A tyrosine on one of the target's helices borders a largely hydrophobic pocket, where a phenylalanine from a 65-residue minibinder sits. The target is ribosomal-protein-alanine N-acetyltransferase from Halobacteria. All structures and shifts in binding described here are computed, and none has been checked by measurement.

Target sequence: MTVRAATRADLPALRALHGLLDAPVPDLFDDLPPGVTLVSTADGVPVGYIHSFTGEVAHVAELVVAPAHRREGRGRRLFLAVLARLRREGCRAAELVVAAENTSAQALYEELGFAADERLEDYYGSADGAEVGDAVRYRLQL

Starting binder: MTAEEVKEEILKLYEEGRYEDIIGLVKDYKREKPSEEDYKEVIRFIVANLPGFPYYGLFPFRVKA

Structure prediction before any mutation:
């Protein structure tokens, strides 16, 4: 299970994986976006990615693993790898936003050391796929 | 507001360092229910043109893993 930084050669695979998301960041992989993109590979082929924007507070945006490769720990390894990379980049914290009703995801982020920072009322709109209502912003000091 | 008006205000706020005001402006624009195309245009502008911009909850964490 290999995790590495994305390259421009990965763009076709990244676009395919990106297409699995409901309401992703639009056109994120038309080219390599700013921030950190890591890929998980199987036999040299990207089968998952994580993308975070950088800054003083990094913003973790997308995590995808291809269906055939799920439940192999790739998502957790991608997540831990991006946090380590963000720390090396000098980011002071990482944040992410999750639906208030998604208690299993919240428990996972808390296990990884994130803490709820703010409830965001009426966060999800009609353009956000099926999710509605409030979100919670989670933050981890790096 | 139109997508063009939003982009102009975003740039003004960015040049003034008023990043949390940008977050508020984009959230307000989203509540106006712009077309998907117009909303995407604003998001592409932010990603392409605002180096170092802190995204302070602007996007949900999208996960399929």
């Amino acid at each position: 299970m290999t995790v590495r930084a994305a390259t421009r050669a990965d763009l076709p695979a990244l676009r395919a994986l990106h297409g699995l998301l409901d309401a992703p960041v639009p056109d994120l992989f038309d080219d390599l976006p700013p921030g950190v993109t890591l890929v998980s590979t199987a036999d040299g082929v990207p089968v998952g990615y994580i993308h975070s924007f950088t800054g003083e507070v990094a913003h973790v945006a997308e995590l995808v693993v291809a269906p055939a490769h799920r439940r192999e720990g790739r998502g957790r390894r991608l997540f831990l790898a991006v946090l380590a990379r963000l720390r090396r980049e000098g980011c002071r914290a990482a944040e992410l936003v999750v639906a208030a009703e998604n208690t299993s995801a919240q428990a996972l982020y808390e296990e990884l050391g994130f803490a709820a920072d703010e409830r965001l009322e009426d966060y999800y709109g009609s353009a956000d796929g099926a999710e509605v209502g409030d979100a919670v912003r989670y933050r981890l000091q790096l | 507001m139109t997508a063009e008006e939003v982009k102009e205000e975003i740039l003004k706020l960015y040049e003034e360092g008023r990043y949390e005001d940008i977050i508020g402006l984009v959230k307000d624009y989203k509540r106006e229910k712009p077309s998907e195309e117009d909303y995407k245009e604003v998001i592409r502008f932010i990603v392409a043109n605002l180096p170092g911009f802190p995204y302070y909850g602007l996007f949900p964490f999208r996960v399929k893993a």

Each step alters the incumbent, the best design so far.

## Step 1: A48R

Does A48R at least match the starting design? Yes, it is predicted to surpass it. In the binder's third helix, alanine makes no lasting contact, whereas arginine hydrogen-bonds to the backbone of target L28, D31 and L32. Its long reach and guanidinium group probably suit this loop's carbonyls. A48R is carried forward.

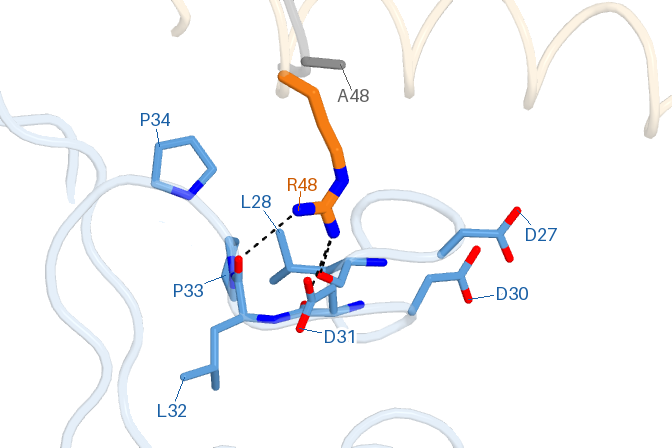
A48R near target L28, D31 and L32, with the old side chain gray, the new one orange and target residues blue. These views use one predicted model apiece and draw its polar contacts as dashes; the text counts only contacts that most of the models share.

## Step 2: P60K

Is P60K a poorer binder than the incumbent? Yes, the prediction is poorer. The binder's loop proline rests against target Y123 and Y124. Lysine keeps Y124 and forms a salt bridge with target E131, but leaves Y123. The new charge pair apparently cannot replace proline's packing and rigidity.

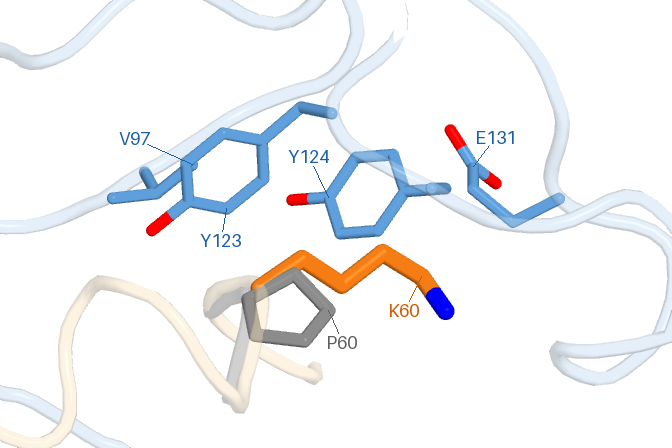
P60K beside target Y123, Y124 and E131.

## Step 3: K27Y

Is K27Y beneficial, detrimental or neutral? It is computed to be about neutral. Lysine in the binder's second helix only grazes target Y123. Tyrosine lies against it, and binder Y39 gains contact with target A127. This extra packing seems to add little, and K27 stays.

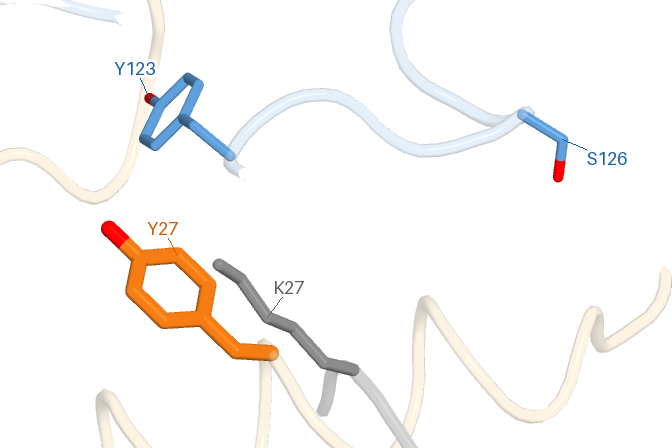
K27Y near target Y123 and S126.

## Step 4: Y55K/F61L

Will Y55K/F61L let the binder engage the target more strongly? No, about as strongly, by prediction. In the binder's loop, K55 touches target F53 and H59 as tyrosine did, while L61 occupies the pocket but loses target L63. The changes could each be harmless or could offset one another. Neither is kept.

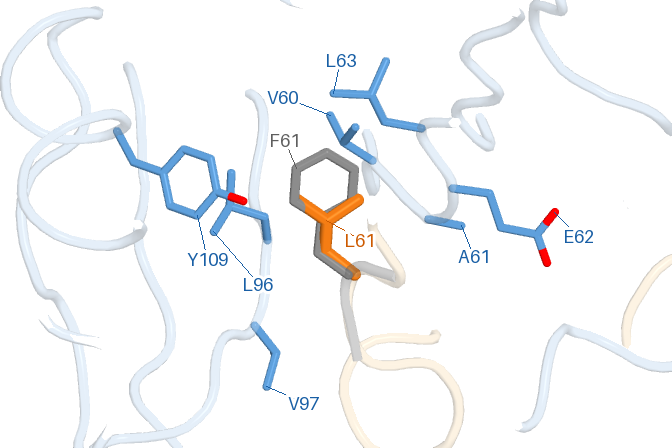
F61L among target V60, L63, L96 and Y109.

## Step 5: Y55M

What does Y55M do to binding? It enhances predicted binding. Methionine keeps target F53 and releases target H59. Binder Y56 now meets target H59, V97 and Y124, although binder V47 and F59 lose some contacts. A slimmer, flexible side chain may let the loop settle better. Y55M joins the incumbent.

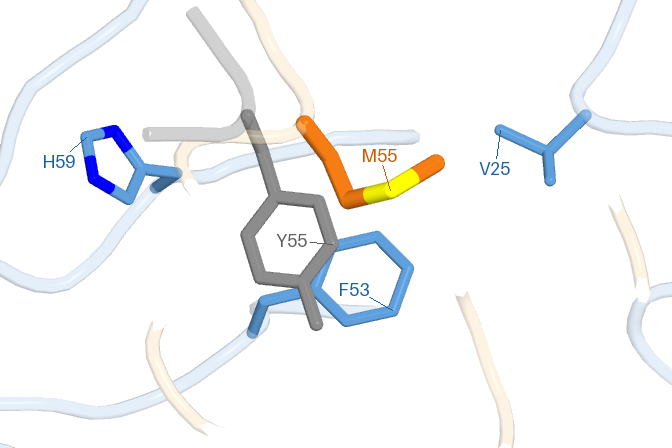
Y55M beside target V25, F53 and H59.

## Step 6: A65I

Is A65I at least as good as the incumbent? Yes, it roughly matches it in modelled binding. Either side chain at the binder's last position touches target L63 and V65. Its neighbours gain contact with target A105 and L20, but binder K64 loses its salt bridge to target D22, perhaps an even trade. A65 stays.

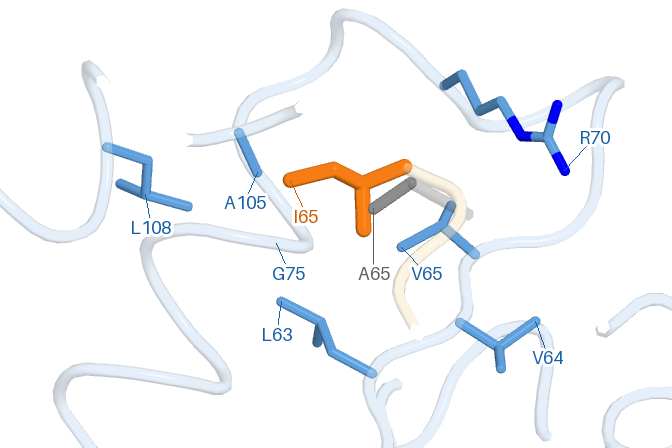
A65I near target L63, V65 and A105.

## Step 7: P54S/R62Q

Does P54S/R62Q make a poorer binder? No, it is predicted to make a better one. The loop proline only brushes target H59, while serine hydrogen-bonds to target E95. In the binder's strand, glutamine preserves arginine's packing against target L21 and A23 and the backbone pairing with A61 and L63, but loses a hydrogen bond to the target's D22 backbone. Neither change can be credited alone, and both are carried forward.

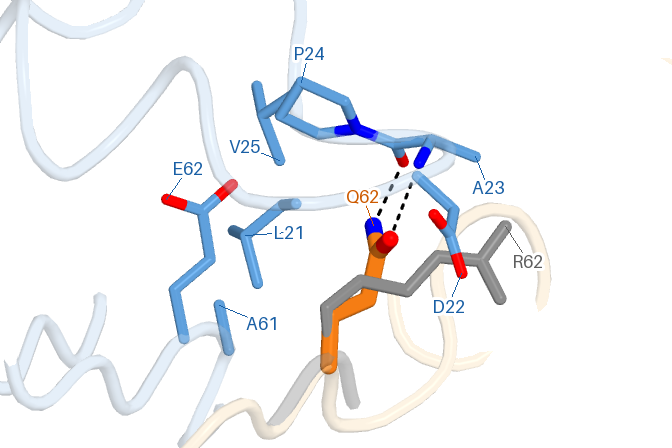
R62Q beside target L21, D22, A23 and A61.

## Step 8: Y56W

Does Y56W help, harm or make no difference? It harms computed binding greatly. The binder's loop tyrosine lies against target E95, V97, L120 and R137. Tryptophan loses E95, and binder F59 loses its backbone hydrogen bond to target Y123. The larger ring may push the loop out of position.

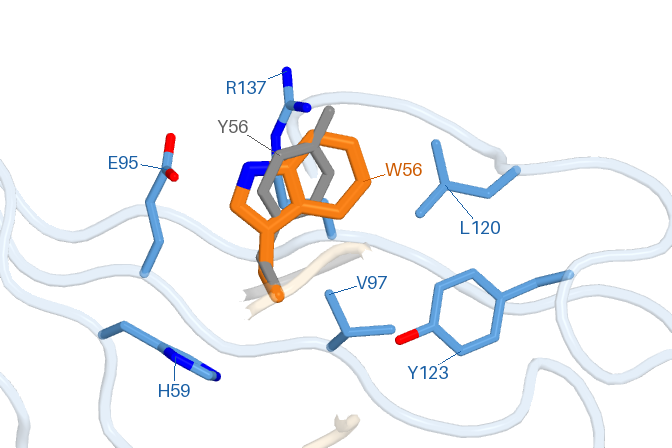
Y56W among target E95, V97, L120 and R137.

## Step 9: K40Y

Will K40Y strengthen the binder's hold? No, the expected hold is far weaker. Both side chains reach target P26 from the third helix, but only lysine forms a salt bridge with target D27. Losing that charge is a likely cause, though the binder's loop also loses contacts with target E95 and H59.

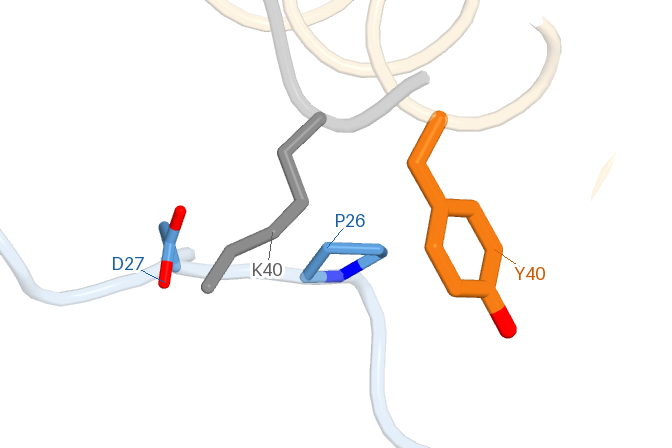
K40Y beside target P26 and D27.

## Step 10: V63I

How does V63I affect binding? It severely impairs predicted binding. This strand position touches target L63 either way. Binder F61 gains target V98, while binder F59 loses its backbone hydrogen bond to target Y123. These small shifts do not explain so large a drop.

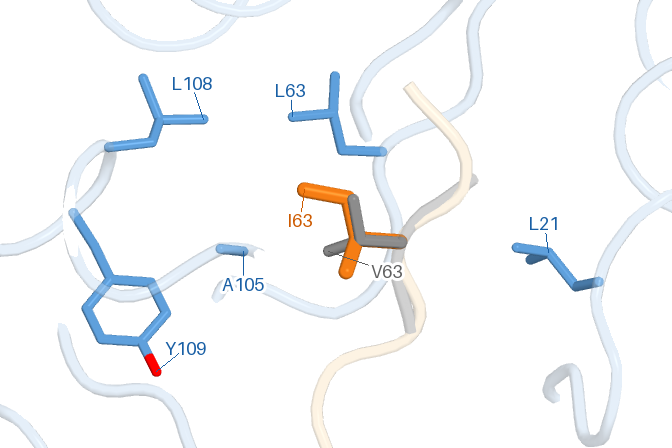
V63I near target L63, A105 and Y109.

## Step 11: I43W/Y56F

Does I43W/Y56F clear the bar set by the incumbent? No, it is predicted to fall far short. Beforehand, I43 in the binder's third helix touches target P26, and Y56 in its loop meets target E95, V97, L120 and R137. The variant cannot be placed reliably on the target, so neither the added bulk nor the missing hydroxyl can be singled out.

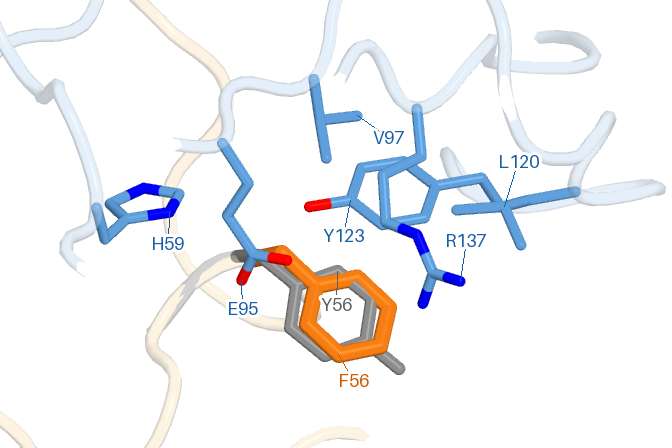
Y56F with target E95, V97, L120 and R137.

## Step 12: F61L

Is F61L alone a poorer binder than the incumbent? Yes, far poorer by prediction. Leucine retains most pocket contacts, including target F79, L96 and Y109, but misses target L63, and binder F59 loses target P26 and Y123. Leucine probably underfills the pocket. In step 4, Y55K may have masked this cost, although the surrounding design also differed.

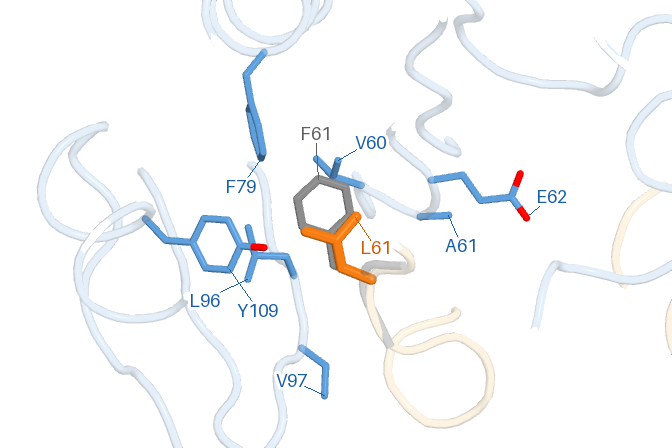
F61L among target F79, L96 and Y109.

## Step 13: F61Y

Is F61Y a gain, a loss or neither? It is a large loss in computed binding. Tyrosine hydrogen-bonds to target Y109 and exchanges contact with target E62 for V98, while the binder's loop loses contacts with target H59, E95 and Y123. The hydroxyl may be awkward to bury here, even with a partner.

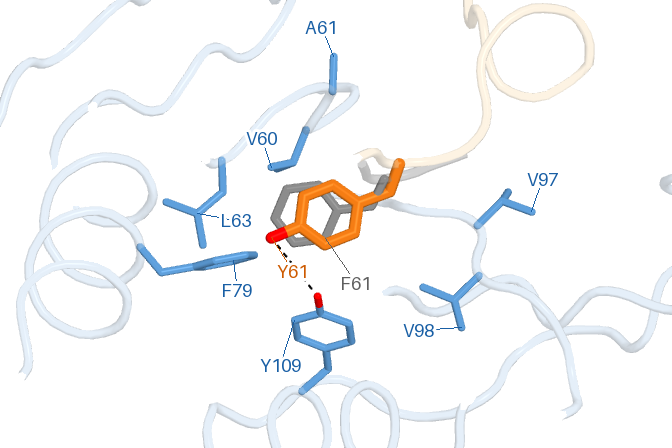
F61Y among target L63, F79, V98 and Y109.

## Step 14: Q62F

Will Q62F make the binder engage more tightly? No, much less tightly, as modelled. Phenylalanine preserves the strand pairing and spreads onto target P24, V25 and E62, but lacks glutamine's hydrogen bond to the target's A23 backbone. Binder M55 and Y56 lose contacts too. Broader packing seems a poor substitute for a polar group.

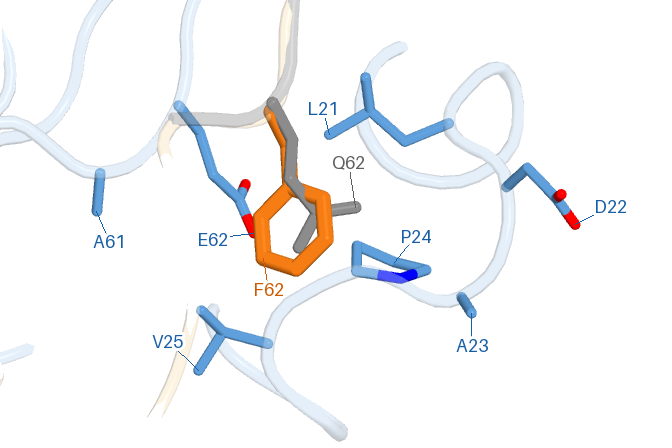
Q62F beside target A23, P24, V25 and E62.

## Step 15: I43L

What does I43L do to binding? It sharply weakens predicted binding. Both isomers touch target P26 from the third helix. Binder R48 gains a hydrogen bond to the target's D27 backbone, but binder M55 and F59 lose contacts with target H59, P26 and Y123. Isoleucine's shape may support the loop indirectly.

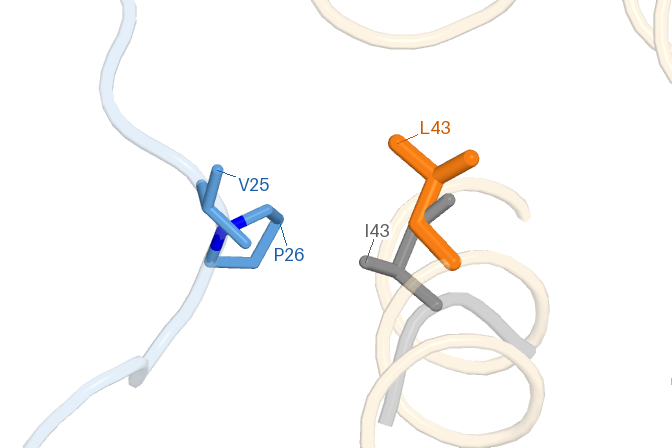
I43L near target V25 and P26.

## Step 16: M55Y

Does M55Y measure up to the incumbent? No, its computed binding is far worse. Restoring tyrosine restores packing against target H59 but removes the backbone hydrogen bond to it. Binder Y56 loses target E95 and V97, and binder F59 loses target P26. As step 5 suggests, a ring here may hinder its neighbours.

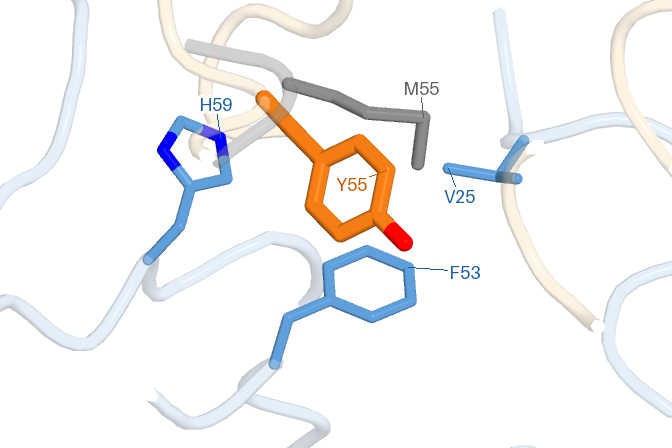
M55Y beside target V25, F53 and H59.

## Step 17: R48K

Is R48K a weaker binder than the incumbent? Yes, it is expected to be much weaker. Lysine keeps the charge but finds no stable partner, giving up the hydrogen bonds to the backbone of target L28, D31 and L32. Some binder loop contacts also disappear. Together with step 1, this suggests that the guanidinium group matters more than charge alone.

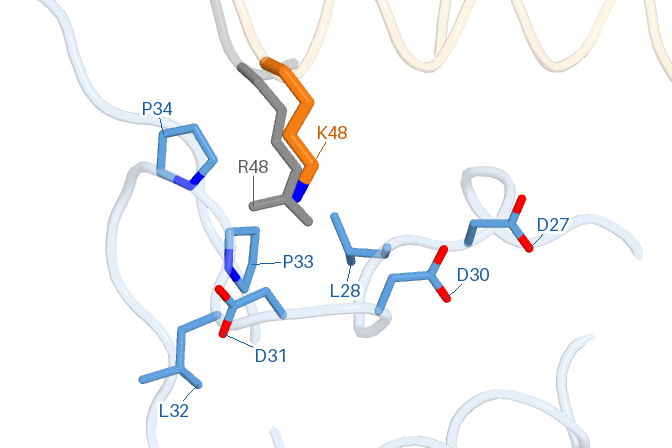
R48K near target L28, D31 and L32.

## Step 18: F61L/A65N

Is F61L/A65N beneficial, detrimental or neutral? It is predicted to be strongly detrimental. The terminal asparagine touches target L63 and V65 as alanine did. Leucine again misses target L63, and the binder's loop loses contacts with target H59, P26 and Y123. Step 12 suggests that F61L could account for the drop, leaving the effect of A65N unknown.

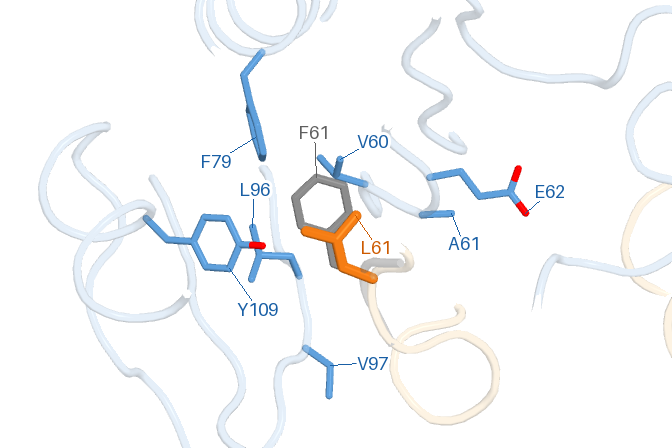
F61L among target V60, F79, L96 and Y109.

## The resulting design

Which design ranks highest? It is the incumbent from step 7, carrying A48R/P54S/Y55M/R62Q. Its interface is modelled with confidence, and its predicted binding is far better than the starting design's.

Final binder: MTAEEVKEEILKLYEEGRYEDIIGLVKDYKREKPSEEDYKEVIRFIVRNLPGFSMYGLFPFQVKA

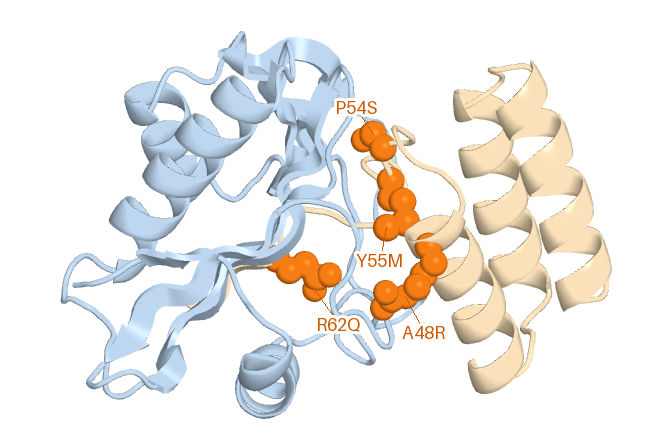
The whole final complex, with the target pale blue, the binder pale orange and side chains that differ from the start as orange spheres.

What does this target want from a binder? The predictions favor phenylalanine at binder position 61, in the pocket lined by target L63, F79, L96 and Y109. The strand that follows pairs with the target's backbone and does best with a hydrogen-bonding side chain at 62 and valine at 63.

In the binder's loop, they favor flexible methionine at 55, tyrosine at 56 and proline at 60, with serine at 54 supported only alongside Q62. In the third helix, they favor lysine at 40 for target D27, isoleucine at 43 against target P26, and arginine at 48 for the target's loop backbone.

Extra bulk at binder positions 27 and 65 brings no predicted gain. The predictions argue against the aromatic replacements tried at 40, 55 and 62, a larger ring at 56, lysine at 60, and leucine or tyrosine at 61. They also disfavor I43L, R48K and V63I, however conservative those changes look.